Q: The target is a DUF7704 domain-containing protein from saccharomyceta.

Target sequence: MANGKISELPFLYRFVFLYFEPAAAFIGSLLLHFDPQQFLTTMSPGLKYSALHQVVYDNLGATYVLFAFNEAILLRSTNDLRVWKTLLCGILLCDAIHLYASWGALGGDIFWNPLMWRWEDGVNLGSLWLQAFLRVAFIYDVGFPNPRGKSKSV

Starting minibinder: GLSPKEKAFTFPFLSFLAHFIARVLESKGKPPVAPKVYKFFVFFVRFLFFLQEEEDEEEEREEQ

Predicted complex (target, then binder):
């Protein structure tokens, strides 16, 4: 049953979902624990660390570890494209919520105007938008090799 | 599975990311934190490559 369908997908999908995103999420979890102020600054310049809230930072970090596991390990455990697309749909919902939260934190004047972005905003928002577009592309089979294997008898 | 060319891109990129994050933390005056973040991240990257090697071995066994 493992006929290699996932291994035949474009490298960009495999790299981003199996390596880049898990690695980035793991960095986020490390920052939330070891340097939460740096993480907060990445989200907005006005956010200040509070030691009283460390449990909130660590619980968010736990969800980032779960995300990294789901992409790095769970996706590797299956060749079923339906499972991949289902997980990516769930992550896309998460992306939408992150974008909405970022809009609230940065304000519309910055969020919708990339010319006003700090480099942290470029990394954070740019990656969110690019990753969201990549997930949509995967869900719609963009770049998949299957089209050449199908011809209809007439 | 990753081809040899894909591995040759992926590993250096992840290693660069680890060093870049460590340098950013050092420039922000947080040198005790940067080595910890770097060490844990490098361990995670090695774990990802271990998973890749197990995946390659499984594919080879299934094709025999």
């Amino acid at each position: 049953m493992a006929n290699g369908k996932i291994s035949e997908l474009p490298f960009l999908y495999r790299f981003v979902f199996l390596y880049f995103e898990p690695a980035a999420a793991f960095i986020g979890s490390l920052l939330l624990h070891f340097d939460p102020q740096q993480f907060l600054t990445t989200m907005s310049p006005g956010l200040k660390y509070s030691a009283l809230h460390q449990v909130v930072y660590d619980n968010l970090g736990a969800t980032y570890v779960l995300f990294a596991f789901n992409e790095a390990i769970l996706l590797r455990s299956t060749n079923d494209l339906r499972v991949w697309k289902t997980l990516l749909c769930g992550i896309l919902l998460c992306d939408a919520i992150h974008l909405y939260a970022s809009w609230g934190a940065l304000g519309g004047d910055i969020f919708w105007n990339p010319l006003m972005w700090r480099w942290e905003d470029g990394v954070n928002l740019g990656s969110l938008w690019l990753q969201a577009f990549l997930r949509v592309a995967f869900i719609y089979d963009v770049g998949f090799p299957n089209p050449r294997g199908k011809s209809k008898s007439v | 599975g990753l081809s040899p060319k894909e591995k040759a891109f992926t590993f250096p990129f992840l290693s660069f990311l680890a060093h870049f994050i460590a340098r950013v933390l050092e420039s922000k005056g947080k040198p005790p934190v940067a080595p910890k973040v770097y060490k844990f991240f490098v361990f995670f990257v090695r774990f990802l490559f271990f998973l890749q090697e197990e995946e390659d071995e499984e594919e080879e066994r299934e094709e025999q």

A: Every structure and binding outcome here is a prediction, with no measurement behind it.

Q: In the binder, are F to L at position 9 and F to H at position 40 harmful or helpful?

A: Harmful, by prediction. Neither the starting design nor this variant docks reliably, so contacts offer no explanation. The start remains the incumbent, the best design so far.

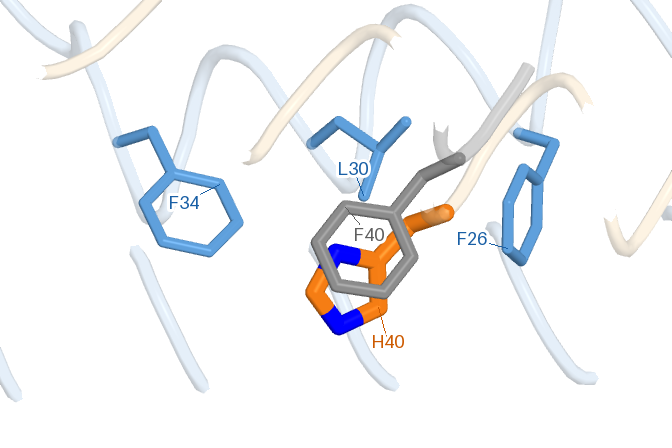
F to H at binder position 40 with target F26, L30 and F34; close-ups show old side chains gray, new ones orange and target residues blue. In every panel, a dashed line is a polar contact in that particular model; the discussion ignores those that don't recur across predictions.

Q: Does the binder attach better with E to Q at position 6, L to I at 14 and F to M at 41?

A: No, it is predicted to attach less well. Its placement is still uncertain, and the mutations are dropped.

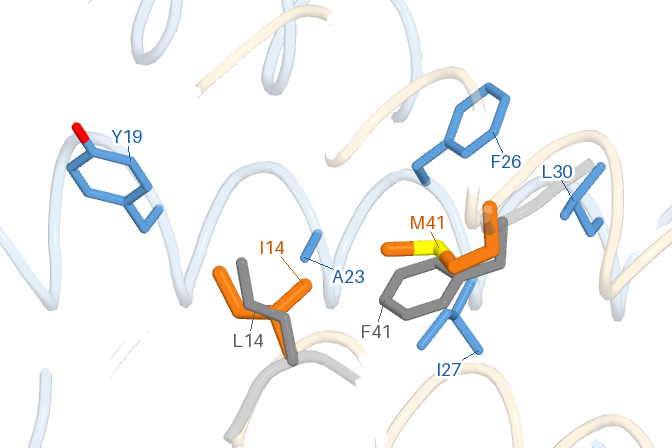
F to M at 41 and L to I at 14, with target Y19, A23 and I27.

Q: Should I expect L to K at position 25 and L to Q at 51 to boost binding?

A: No, expect a decline. Both make hydrophobic helix positions polar, which might cost nonpolar contact, but no dependable complex supports that inference. The incumbent stays.

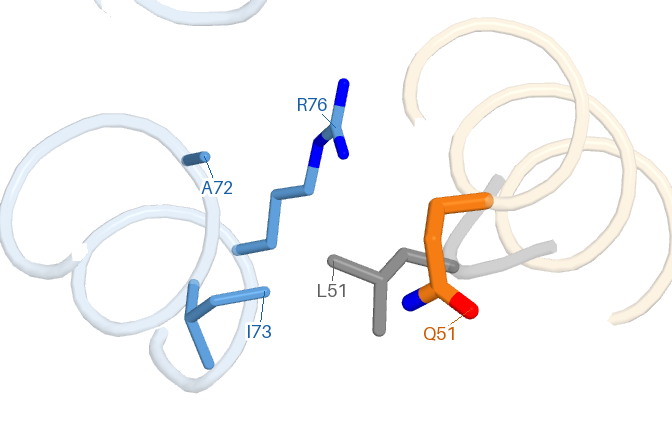
L to Q at 51, with target A72, I73 and R76.

Q: Do I to V at position 21, L to F at 25 and L to I at 48 strengthen binding?

A: No, predicted binding weakens. All three stay hydrophobic while changing shape, and the docking is too uncertain to show why they are rejected.

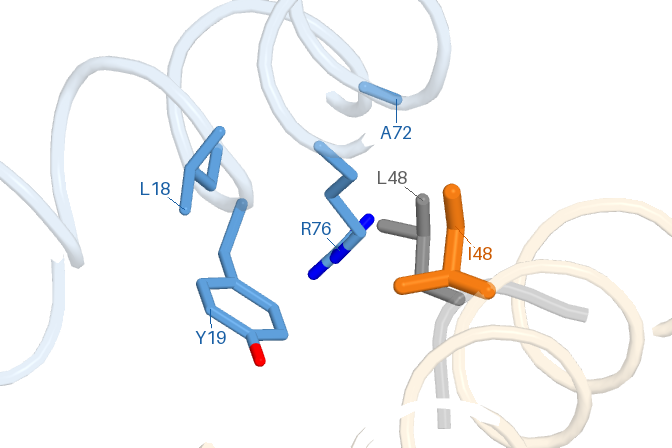
L to I at 48, with target L18, Y19, A72 and R76.

Q: Are F to Y at position 9, V to K at 33 and F to L at 41 harmful or helpful?

A: They are computed to be harmful. Again there is no trustworthy arrangement to interpret, and the incumbent holds.

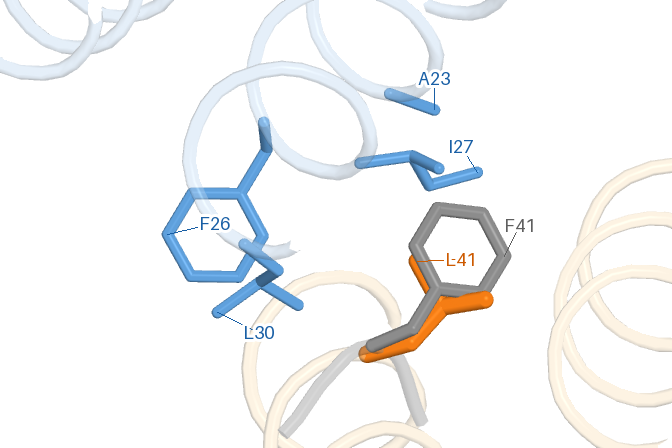
F to L at 41, with target A23, F26, I27 and L30.

Q: Is attachment better after L to G at position 17, F to V at 40 and F to L at 41?

A: No, it is predicted to be poorer, so they are discarded. Each shrinks a hydrophobic side chain, and glycine can loosen a helix, but with docking unresolved the cause is unknown.

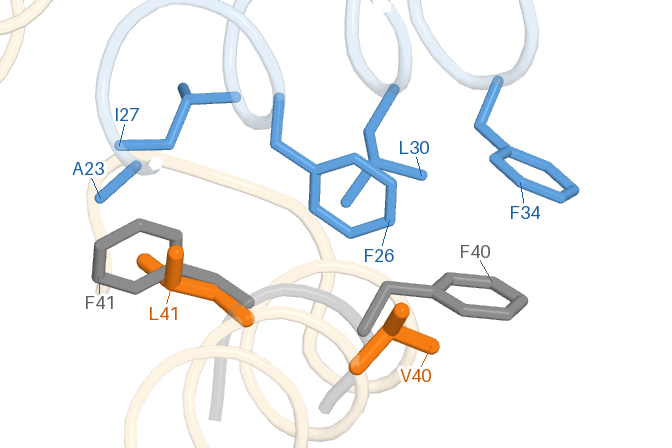
F to L at 41 and F to V at 40, with target A23, I27, L30 and F34.

Q: Should I expect a boost from F to Y at position 41 and E to D at 55?

A: Yes, a boost is likely, and both are kept. The binder now takes a defined position. In its second helix, Y41 rests against target A23 and I27, while D55 forms a salt bridge with target R76. A ring plausibly suits that nonpolar patch, as an acid suits arginine, but the old residues offered those features too, and neither mutation can be credited alone.

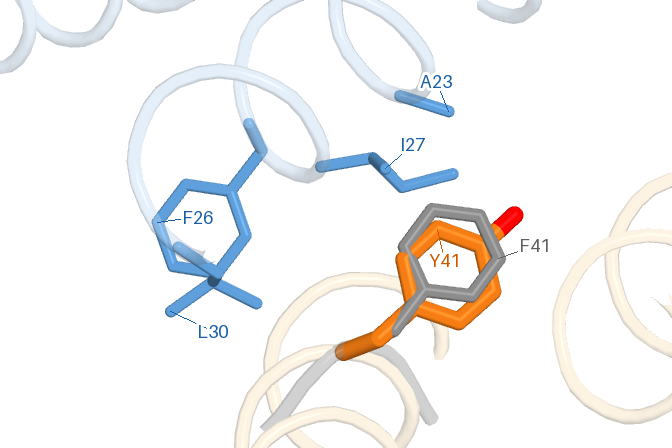
F to Y at 41, with target A23, F26, I27 and L30.

Q: Do V to I at position 33, F to Y at 50 and Q to A at 52 strengthen binding?

A: Yes, modelled binding strengthens, making this variant the incumbent. In the second helix, A52 replaces glutamine's hydrogen bond to target Y19 with nonpolar contact. Position 50 stays off the interface, position 33 loses target F34, and binder K30 loses its salt bridge to target D35. Alanine may fit more snugly, but these contacts hardly explain the gain.

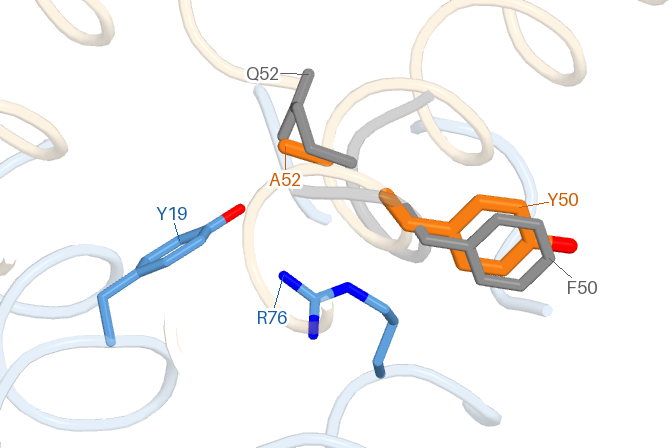
Q to A at 52 and F to Y at 50, with target Y19 and R76.

Q: Are L to I at position 25 and E to D at 59 harmful or helpful?

A: Very harmful, by prediction, and both are dropped. Binder position 25 meets target Q38 either way, and the shorter D59 loses a marginal contact with target S7. Isoleucine and aspartate favor helices less than the residues they replace, which may matter; the contacts alone do not explain so large a fall.

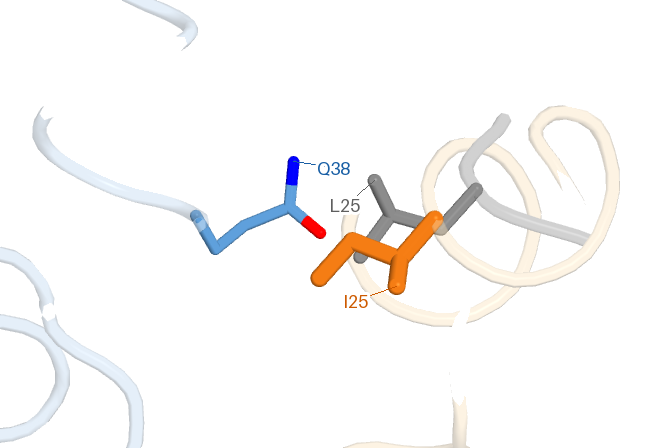
L to I at 25, with target Q38.

Q: Does the binder attach better with L to M at position 17, A to G at 18 and V to R at 24?

A: Yes, it is predicted to, and these first-helix mutations carry forward. Where L17 reaches only target I27, flexible M17 also covers F20, A23 and A24. R24 keeps valine's contact with target W119 and hydrogen-bonds to Q38, while G18 gives up a faint touch on target I27. Binder L25 shifts from target Q38 to D35, binder K30 and I33 regain contact, and binder F11 leaves target Y19. Wider hydrophobic coverage may help, though no mutation is isolated.

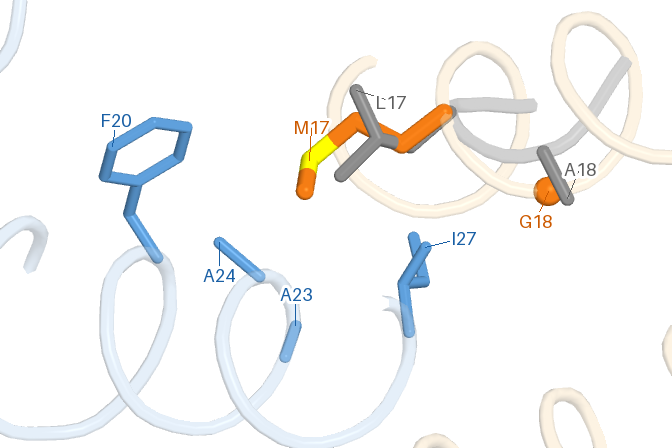
L to M at 17 and A to G at 18, with target F20, A23, A24 and I27.

Q: Should I expect I to V at position 21, P to E at 35 and F to L at 40 to boost binding?

A: Yes, expect a boost; all three join the incumbent. Binder V21 keeps target I27 but loses L31, and L40 meets target L30 and F34 just as phenylalanine does. Position 35 makes no lasting contact, so removing proline may help by steadying the binder's second helix.

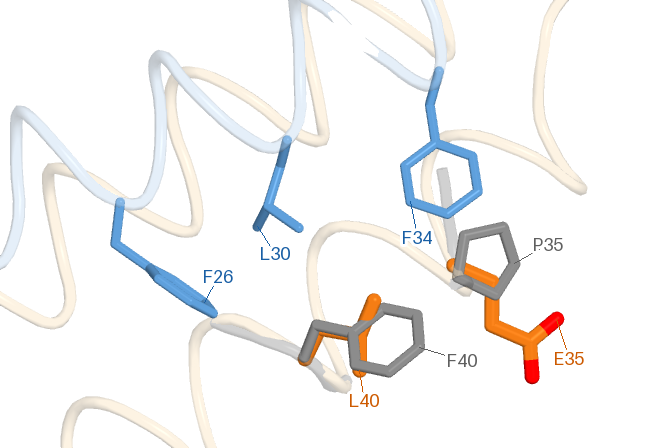
F to L at 40 and P to E at 35, with target F26, L30 and F34.

Q: Do L to Q at position 14, F to H at 47 and D to E at 55 strengthen binding?

A: No, computed binding weakens, and the incumbent stays. Binder Q14 remains against target Y19 and adds a hydrogen bond to its backbone, but H47 only grazes target I73, which phenylalanine contacts well. E55 preserves the salt bridge with target R76, while binder E59 loses a hydrogen bond to target S7. Polar side chains may suit these hydrophobic spots poorly.

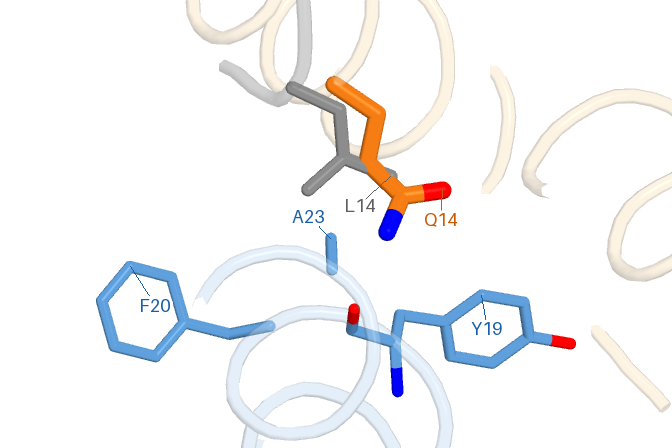
L to Q at 14, with target Y19, F20 and A23.

Q: Are G to Y at position 1, L to I at 2 and R to Y at 24 harmful or helpful?

A: They are predicted to be very harmful and are discarded. In the binder's opening loop, Y1 keeps the backbone hydrogen bond to target R14 and adds contact with S7, but I2 loses target F11, retaining only Y19. Binder Y24 trades target W119 for a hydrogen bond to Q38, and binder A52 leaves target Y19. The lost aromatic contacts may outweigh the additions.

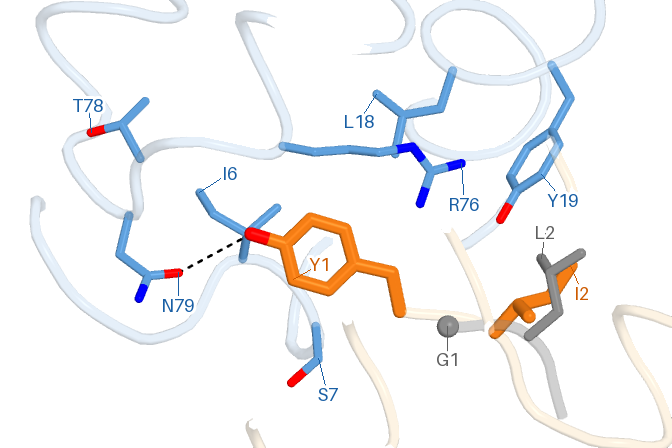
G to Y at 1 and L to I at 2, with target S7, L18 and Y19.

Q: Is attachment better after P to R at position 12 and E to A at 63?

A: Yes, predicted attachment improves, and both are kept. Binder position 12 has no persistent contact before or after, A63 forfeits the salt bridge to target K5, and binder E59 loses its hydrogen bond to target S7. Contacts do not explain the gain; removing proline from the first helix might.

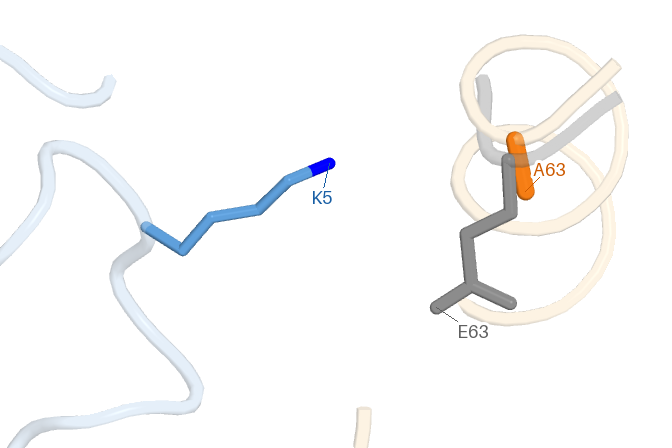
E to A at 63, with target K5.

Q: Should I expect a boost from R to S at position 23 and F to L at 43?

A: No, expect essentially no change. Neither helix position engages the target with either side chain, and the incumbent is retained.

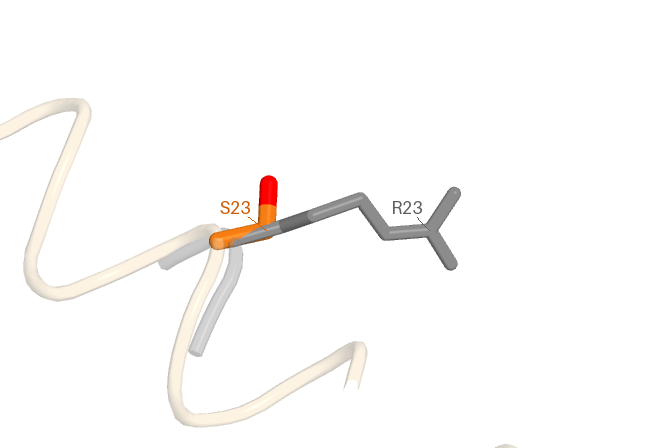
R to S at 23, with no target residue near enough to draw.

Q: Do L to F at position 2 and E to L at 59 strengthen binding?

A: No, predicted binding weakens, so neither is kept. Binder F2 adds target R14 to leucine's partners, F11 and Y19, while L59 loses a slight touch on target S7. Binder L51 and A52 lose target A72 and Y19, respectively, suggesting that the larger ring may displace the second helix.

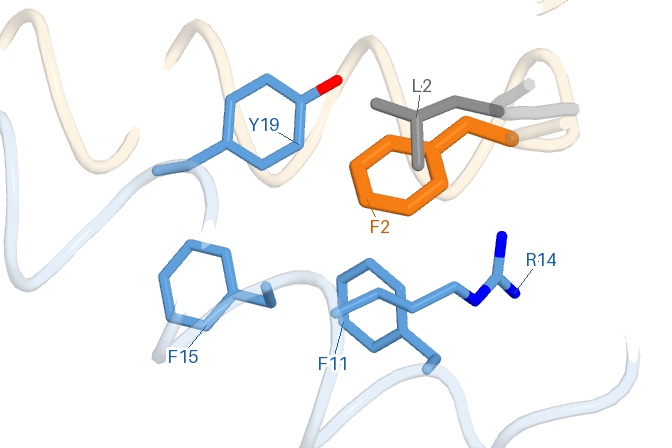
L to F at 2, with target F11, R14, F15 and Y19.

Q: Are K to E at position 5 and E to A at 60 harmful or helpful?

A: Neither; the prediction is roughly neutral. Both binder positions stay clear of the target, so their charge plausibly matters little. The incumbent stands.

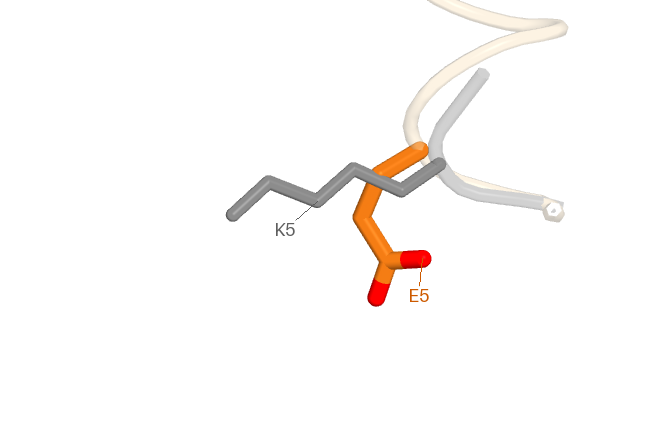
K to E at 5, with no target residue near enough to draw.

Q: Which design is best overall?

A: The variant that adds R12 and A63 to the earlier retained mutations. It docks confidently and is predicted to bind far better than the start.

Final sequence: GLSPKEKAFTFRFLSFMGHFVARRLESKGKPPIAEKVYKLYVFFVRFLFYLAEEDDEEEEREAQ

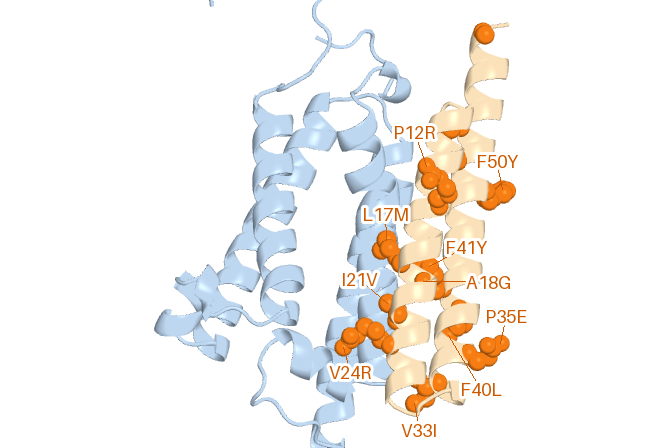
The final complex, with the target pale blue, the binder pale orange and side chains that differ from the start as orange spheres.

Q: What does this target want from a binder?

A: The predictions favor two helices covering its hydrophobic face. Binder L2, F9, T10, F13 and L14 supply largely nonpolar surface around target F11, F15, Y19 and F20, with L48 and small A52 also against Y19. Flexible M17, V21 and aromatic Y41 and F44 cover the patch from target F20 to I27. Aliphatic I33, V37 and L40 meet the target's L30 and F34 region, while hydrophobic F47 and L51 meet target I73 and A72.

Polar partners complete the interface: acidic binder E6 and D55 pair with target R14 and R76, binder K30 with target D35, and binder K28 hydrogen-bonds to target Q38.

The predictions lean against prolines within the helices, polar replacements at hydrophobic positions such as 14 and 47, and replacing leucine at 2 or 25. An extra hydrogen bond does not guarantee improvement. Since every variant combines mutations, each single-position preference remains an inference.